User: The target is the carrier domain-containing protein from Emticicia, and the binder is a nanobody, with both chains numbered sequentially.
Target sequence: MEGNTAKMYTCFEEMGIPSNSLKDSAHLTRDLGLDSLDVTDLVLRLESMYNTSIPDTDWNKFQTIKDIKTYLNQTMLVPA
Starting nanobody sequence: QVQLVESGGGLVQAGDSLTLSCAASGRTFSIPAMGWFRQHPGKEREFVASILWRSGRTYYADSVKGRFTISRDDVKNMVYLQMNSLKPEDTAVYYCAAVTASDTGGGWIFERYWGQGTQVTVSS

Co-folded model of the target and the binder:
């Protein structure tokens, strides 16, 4: 599960956002065109798929794809 | 800005059904999502179910899929959790949650609000 960002890509695919647009530097608002409702949908999907609660302070950290990947890799790691 | 009040918890037997309710008041027109979380004794709060307010799209934890249903009543600003086929492992304090979102023109600010919680106890 470590480094497992596959669920994140699944979330974006289900939202209709092509995976080739999901470069690490892509900004959720400026580059992907997501509004606050889209980001809310994304975070609810992540909470469901990773079976977790994401605090609002962490929601506000999600600016780019890299931010989300870093968060998931650091927060959703399962020790061996 | 938003107040959440849960009701409907109690003591039930395994296999029973129970409906939790959450009444939202205050600035409810700016709530894109609501949901339910639960906390087992000595554990972290865990996700149960969520609903996007406008679209009605729902999400569930794997442990409750097929047994629990989240729904809403737009007229009463209520969110419900229908819990069927309850098991002793569902015993927890259940919290209603809401998130608000404010667009800043180039970003957003999210705030999450919690109810006080309602105890659900499922005896075998």
């Amino acid at each position: 599960m470590e480094g497992n960002t596959a669920k994140m890509y699944t979330c974006f695919e289900e939202m209709g956002i092509p995976s080739n647009s999901l470069k690490d530097s892509a900004h959720l608002t400026r580059d992907l065109g997501l509004d606050s409702l889209d980001v809310t949908d994304l975070v609810l999907r992540l909470e469901s798929m990773y079976n977790t609660s994401i605090p609002d302070t962490d929601w506000n950290k999600f600016q780019t794809i890299k931010d989300i990947k870093t968060y998931l890799n650091q927060t959703m790691l399962v020790p061996a | 800005q938003v107040q959440l009040v849960e009701s409907g918890g109690g003591l039930v037997q395994a296999g029973d059904s129970l409906t939790l309710s959450c009444a939202a008041s205050g600035r409810t027109f700016s709530i894109p999502a609501m949901g339910w979380f639960r906390q087992h004794p000595g554990k972290e709060r865990e996700f149960v179910a969520s609903i996007l307010w406008r679209s009605g799209r729902t999400y569930y934890a794997d442990s409750v899929k097929g047994r629990f249903t989240i729904s809403r009543d737009d007229v009463k600003n209520m969110v419900y959790l229908q819990m069927n086929s309850l098991k002793p492992e569902d015993t927890a304090v259940y919290y209603c949650a809401a998130v608000t979102a404010s667009d800043t023109g180039g970003g957003w600010i999210f705030e999450r609000y919690w109810g006080q919680g309602t105890q659900v106890t499922v005896s075998s």
Everything said here about structure and binding comes from model predictions, not from laboratory measurements. The first mutant combines three mutations: L52→I in CDR2, plus G106→S and W108→E in CDR3. What do the old residues do?

Advisor: In the starting design, binder L52 packs against D41 and L44 of the target, and W108 packs against S36. G106 has no steady contact. The triple mutant is a far poorer predicted binder, so the starting design remains the incumbent. The model finds no placement it trusts, so there are no new contacts to read. One plausible factor is W108→E, which swaps a large aromatic for a negative charge near an acidic stretch of the target, but the three mutations can't be separated.

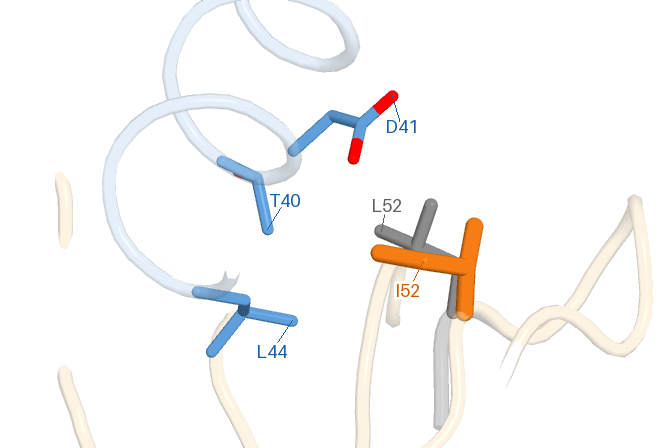
L52→I near target residues T40, D41 and L44, with the old side chain in gray, the new one in orange and the target in blue. Dashes in these pictures mark polar contacts in a single prediction; only those that persist from model to model count as bonds in the text.

User: Next, T100→V in CDR3, a polar side chain exchanged for a greasy one of similar size. T100 has no steady contact with the target. Does the mutation matter?

Advisor: It does: this mutant comes out behind in the prediction, and the incumbent stays. V100 doesn't touch the target either. Elsewhere, binder W108 gains packing on D35 while F47 loses its packing on E47. These small shifts don't explain the result; a effect within the nanobody's own loop is possible, but the contacts can't show it.

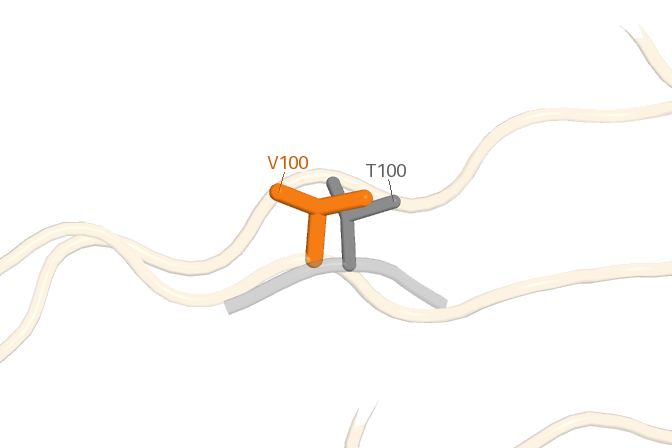
T100→V in CDR3, with no target residue close enough to be drawn.

User: Now three together: W53→S in CDR2, with F110→Y and E111→K in CDR3. F110 packs on target residues S36, V39, W59 and N60, and its backbone hydrogen-bonds to N60. E111 lightly touches D56, and W53 has no steady contact.

Advisor: This mutant is a far better predicted binder and becomes the incumbent. Y110 keeps every contact F110 had, S53 just reaches L37, and K111 stays at the edge of D56. Nearby, the side chain of R112 gains a hydrogen bond to the backbone of I54 but loses its packing on W59. Replacing a negative charge with a positive one beside D56 probably helps, though the gain belongs to the trio and can't be divided among them.

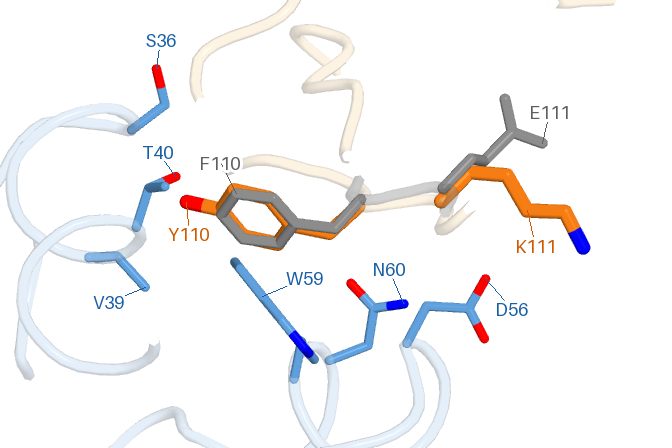
F110→Y and E111→K beside target residues S36, V39, D56, W59 and N60.

User: On that new incumbent, take P32→N in CDR1. P32 packs on T40 of the target. What does a polar side chain do there?

Advisor: The prediction puts this mutant about level with the incumbent, which is kept. N32 packs on L37 as well as T40, and its side chain hydrogen-bonds to S36, including the backbone there, and to T40. Meanwhile R112 loses its side-chain bond to the backbone of I54. The new polar contacts may be offset by that loss.

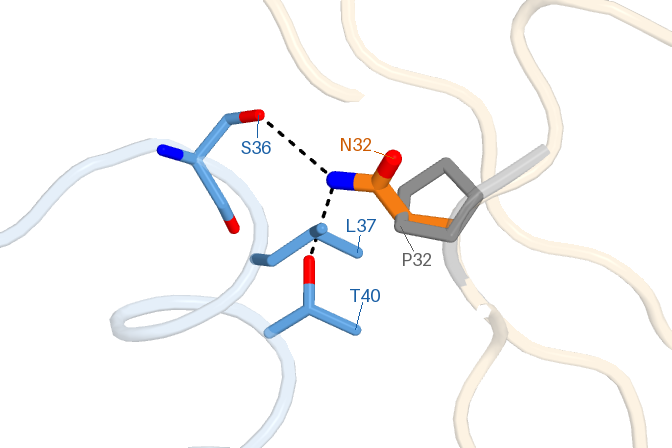
P32→N facing target residues S36, L37 and T40.

User: What about R57→K in CDR2? R57 sits close to R45 of the target, positive against positive.

Advisor: Little changes: the mutant is roughly equal to the incumbent in predicted binding, and the incumbent stays. K57 forms a salt bridge with target D41 but remains near R45. Since the mutation keeps the positive charge, the attraction to D41 and the repulsion from R45 may largely cancel.

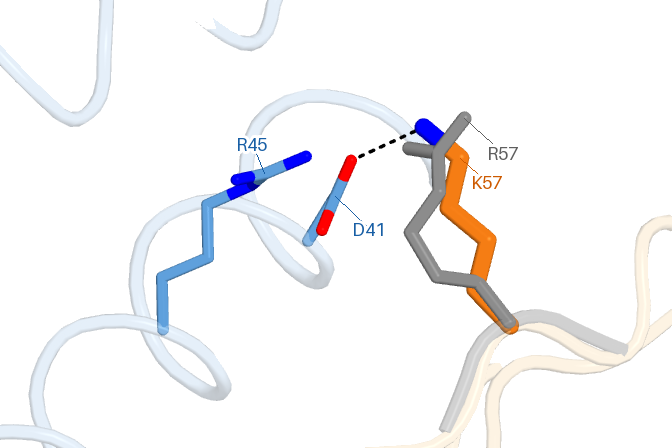
R57→K between target residues D41 and R45.

User: Another triple: Y59→R in CDR2, with Y110→F and R112→K in CDR3. Y59 hydrogen-bonds to D41 and R45 and packs on L44, R45 and S48. Y110 packs on S36, V39, W59 and N60. R112 forms a salt bridge with E47, packs on D56 and bonds to the backbone of I54.

Advisor: Together they make a poorer predicted binder, so the incumbent holds. R59 loses the hydrogen bonds and the packing on L44, and now sits near R45. F110 keeps V39 and W59 but loses its packing on S36 and N60, while K112 retains R112's contacts and adds a hydrogen bond to S53. The like charges at R59 and R45 are a likely cost, but this mutant alone can't assign the blame.

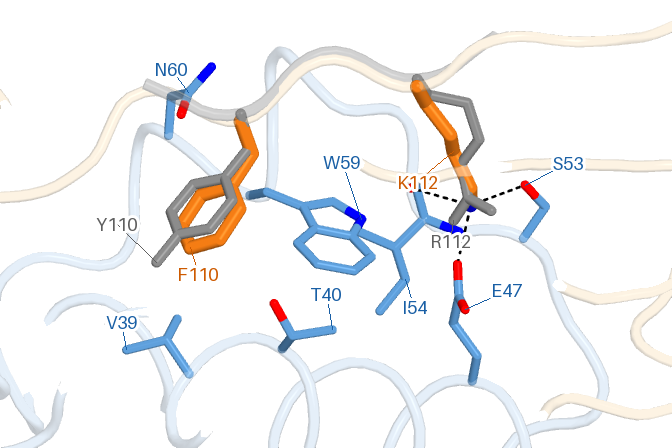
Y110→F and R112→K among target residues V39, E47, S53, I54, W59 and N60.

User: Let's isolate position 112 in CDR3. With R112→H, what becomes of the salt bridge to E47, the side-chain bond to the backbone of I54, and the contacts with D56?

Advisor: The mutant comes out far behind in the prediction, and the incumbent stays. H112 still packs on D56 and hydrogen-bonds to it through both backbone and side chain, and it also packs on W59. The salt bridge to E47 and the bond to I54 are gone. Histidine is shorter than arginine and often uncharged, so it probably can't replace the charge pairing with E47.

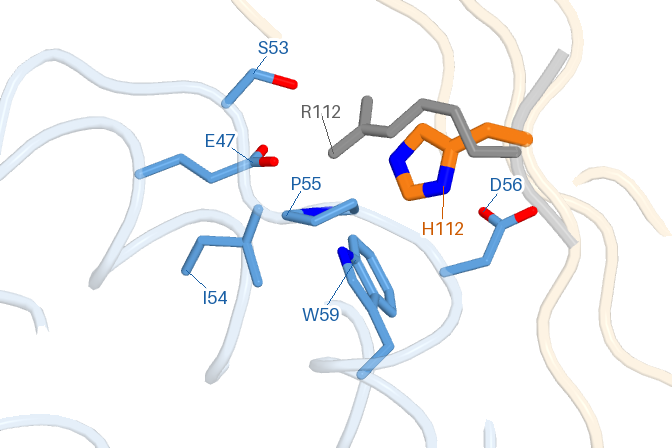
R112→H beside target residues E47, I54, D56 and W59.

User: And R112→G, which removes the side chain altogether from the same set of contacts?

Advisor: That is also a far poorer predicted binder, and the incumbent is unchanged. The model doesn't settle on a reliable pose, so the new contacts are unknown. Glycine can offer neither the positive charge nor the reach that R112 uses towards E47, which is the likeliest reason.

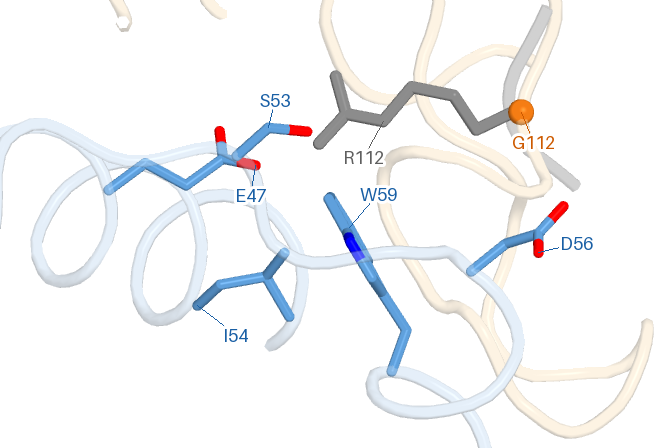
R112→G laid onto the incumbent's pose, near target residues E47, S53, I54 and D56.

User: Does a polar but uncharged side chain do the job? Try R112→N, against the same incumbent contacts with E47, I54 and D56.

Advisor: No, the drop in predicted binding is again large, and the incumbent remains. N112 keeps the backbone hydrogen bond to D56 and packs on that residue, but makes no contact with E47 or I54. Elsewhere, L52 gains packing on L37 and F47 loses T52. Polarity alone seems not to compensate for the missing positive charge.

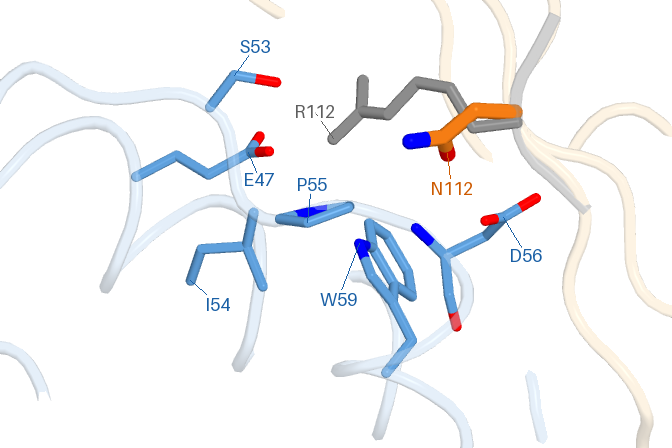
R112→N beside target residues E47, I54, D56 and W59.

User: Moving to CDR2, S50→M. S50 is small and packs on L44 of the target. Would a longer, greasier side chain cover more?

Advisor: The mutant is a far poorer predicted binder, so the incumbent is retained. M50 still packs on L44, but A33 loses that same residue, and F47 loses its packing on E47 and S48. L52 gains L37, and R57 gains packing on R45. The larger side chain probably crowds its neighbours out of position.

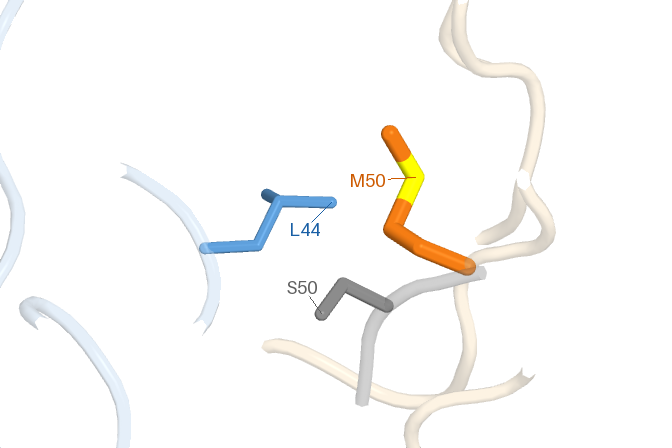
S50→M against target residue L44.

User: A101→V in CDR3 also adds bulk. A101 only grazes S36 of the target. How does it fare?

Advisor: About the same as the incumbent, which stays. V101 still only grazes S36. The side chain of Y110 gains a hydrogen bond to the backbone of S36, while F47 loses its packing on T52. The added bulk is modest and sits at the edge of the contact, which may be why it matters so little.

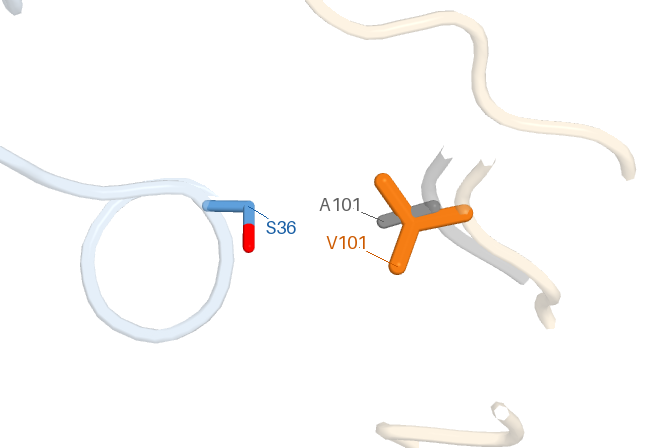
A101→V near target residue S36.

User: Back to 112, with R112→K on its own. R112 has its salt bridge to E47, its side-chain bond to the backbone of I54, and its packing on D56, along with a backbone bond to D56.

Advisor: This single mutation gives a better predicted binder, and it becomes the new incumbent. K112 preserves all of those contacts and adds a hydrogen bond to S53. Keeping the positive charge while gaining a polar contact is a reasonable explanation. It also suggests that the earlier triple containing R112→K was held back by Y59→R, Y110→F or both.

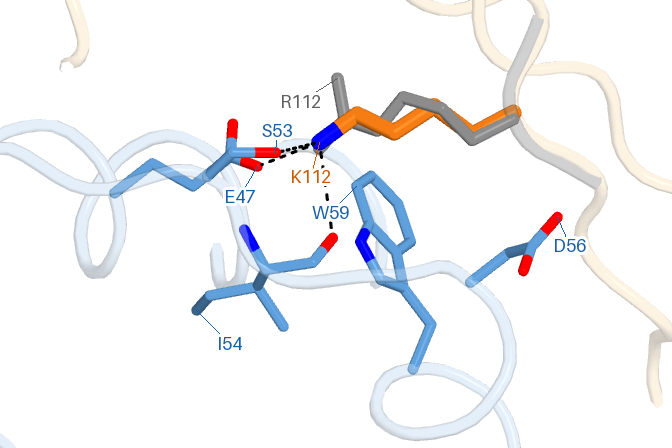
R112→K beside target residues E47, S53, I54 and D56.

User: With K112 in place, what happens if P32→N is tried again? P32 still packs on T40.

Advisor: This time the mutant comes out ahead in the prediction and takes over as the incumbent. N32 makes the same contacts as before: hydrogen bonds to S36, its backbone and T40, and packing on L37 and T40. The difference may be that K112 keeps its bond to the backbone of I54, whereas R112 lost it when N32 was first introduced.

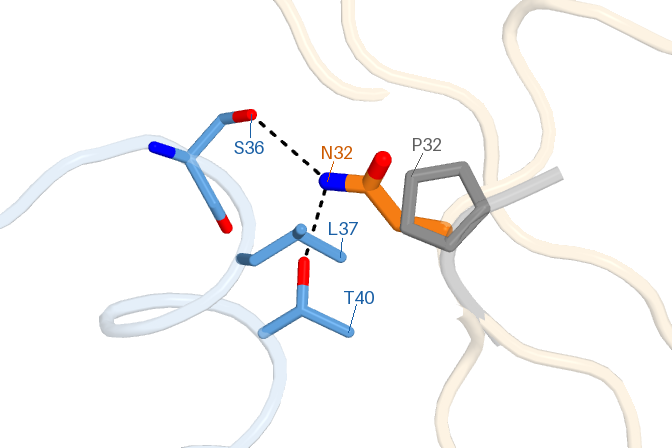
P32→N, in the background carrying K112, facing target residues S36, L37 and T40.

User: Now Y59→L in CDR2. Y59 hydrogen-bonds to D41 and R45 and packs on L44 and R45. Are those polar contacts needed?

Advisor: Apparently not all of them: predicted binding is about unchanged, and the incumbent is kept. L59 loses both hydrogen bonds but packs on L44, R45 and S48. Around it, V99 gains T40, K112 gains W59, and F47 trades packing on N51 and T52 for a backbone bond to T52; A33 loses L44. Leucine's greasy contacts may make up for the lost polar ones.

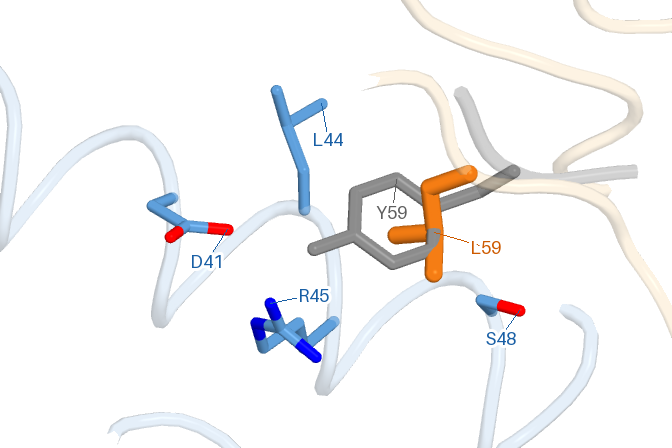
Y59→L beside target residues D41, L44, R45 and S48.

User: Three more at once: I51→L in CDR2, with A101→Q and Y110→A in CDR3. I51 grazes L44, A101 grazes S36, and Y110 packs on S36, V39, W59 and N60, with a backbone bond to N60.

Advisor: The result is a far poorer predicted binder, and the incumbent stands. No dependable pose emerges, so the new contacts can't be described. Y110→A removes the largest contact surface of the three and is the natural suspect, but this mutant doesn't isolate it.

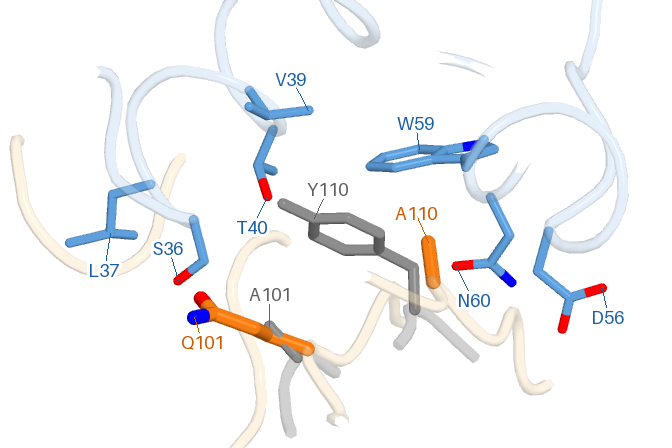
Y110→A and A101→Q laid onto the incumbent's pose, near target residues S36, V39, W59 and N60.

User: And L52→S with Y59→F in CDR2, plus I109→V in CDR3? L52 packs on T40, D41 and L44, Y59 has the contacts already described, and I109 grazes N60.

Advisor: This mutant is behind in the prediction, so the incumbent stays. S52 hydrogen-bonds to D41 but no longer packs on T40 or L44. F59 keeps L44 and R45 without the hydrogen bonds, V109 still grazes N60, and W114 loses S53. The lost greasy contact at 52 is a likely contributor, though the three mutations were only tested together.

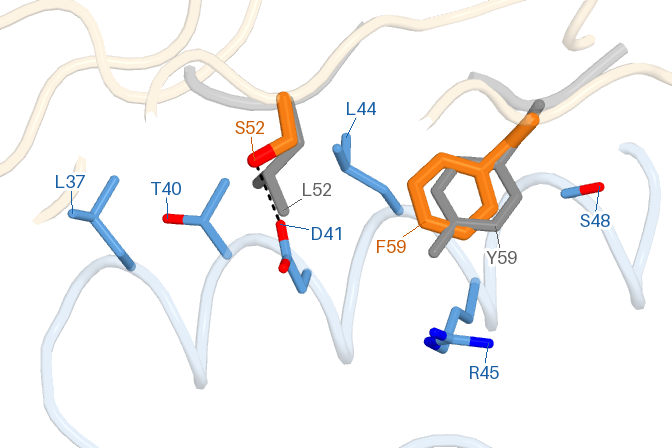
Y59→F and L52→S near target residues T40, D41, L44 and R45.

User: Finally for position 110, Y110→S alone. The tyrosine packs on S36, V39, W59 and N60, and its backbone bonds to N60.

Advisor: The mutant is a far poorer predicted binder, and the incumbent is not replaced. The model gives no pose firm enough to interpret. Serine is small and lacks an aromatic ring, so it probably can't fill the space the tyrosine occupies.

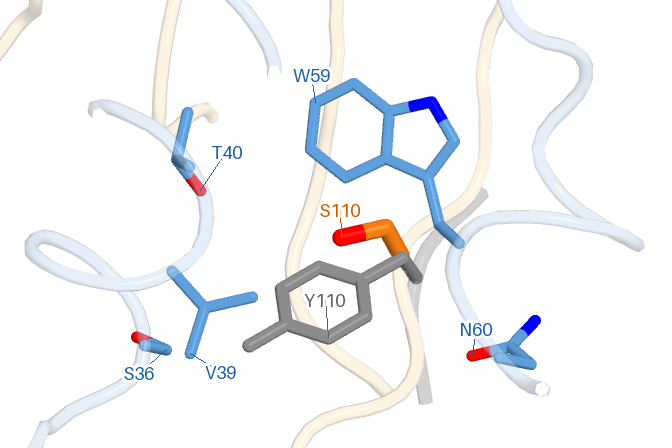
Y110→S laid onto the incumbent's pose, near target residues S36, V39, W59 and N60.

User: Which design stands at the end, and what does this target want from a binder?

Advisor: The overall best is the mutant that added N32 to K112. It carries P32→N, W53→S, F110→Y, E111→K and R112→K, and is a far better predicted binder than the starting design.
Final nanobody sequence: QVQLVESGGGLVQAGDSLTLSCAASGRTFSINAMGWFRQHPGKEREFVASILSRSGRTYYADSVKGRFTISRDDVKNMVYLQMNSLKPEDTAVYYCAAVTASDTGGGWIYKKYWGQGTQVTVSS

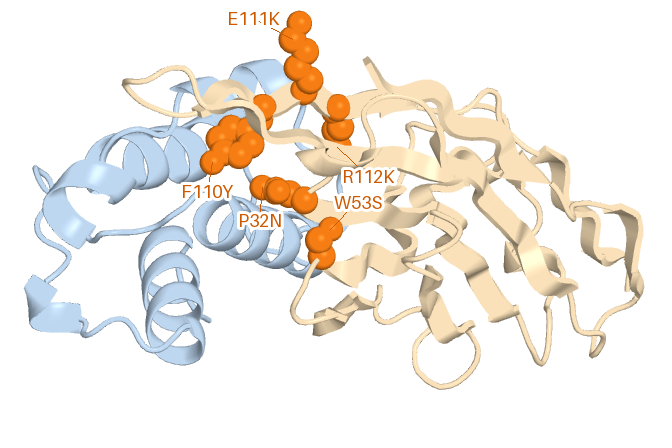
The whole final complex, with the target in pale blue, the binder in pale orange and the side chains that differ from the start as orange spheres.

User: What should a designer take from this?

Advisor: The predictions favor a positive charge at binder position 112, where it can pair with target E47. Lysine does better than arginine, while histidine, asparagine and glycine all fall far behind. Position 110 favors a large aromatic that covers S36, V39, W59 and N60. Serine there is costly by itself; tyrosine's advantage over phenylalanine was never isolated.

Position 50, against L44, favors a small side chain, since methionine costs a great deal. Position 32 suits asparagine, which bonds to S36 and T40, but its benefit appears only alongside K112. At position 52, leucine's greasy contact with T40 and L44 looks worth keeping, although its replacements were tested only in groups. Position 59 accepts leucine as well as tyrosine; arginine is doubtful because it sits near R45, but it too was tested only in a group.

Lysine at 111, near D56, and serine at 53 belong to a very favorable trio whose shares are unknown. Positions 57 and 101 tolerate the small changes tried, lysine and valine. Threonine at 100 is better left alone, even though it doesn't touch the target. Above all, the predictions advise against giving up the positive charge at 112, shrinking the aromatic at 110 or crowding position 50.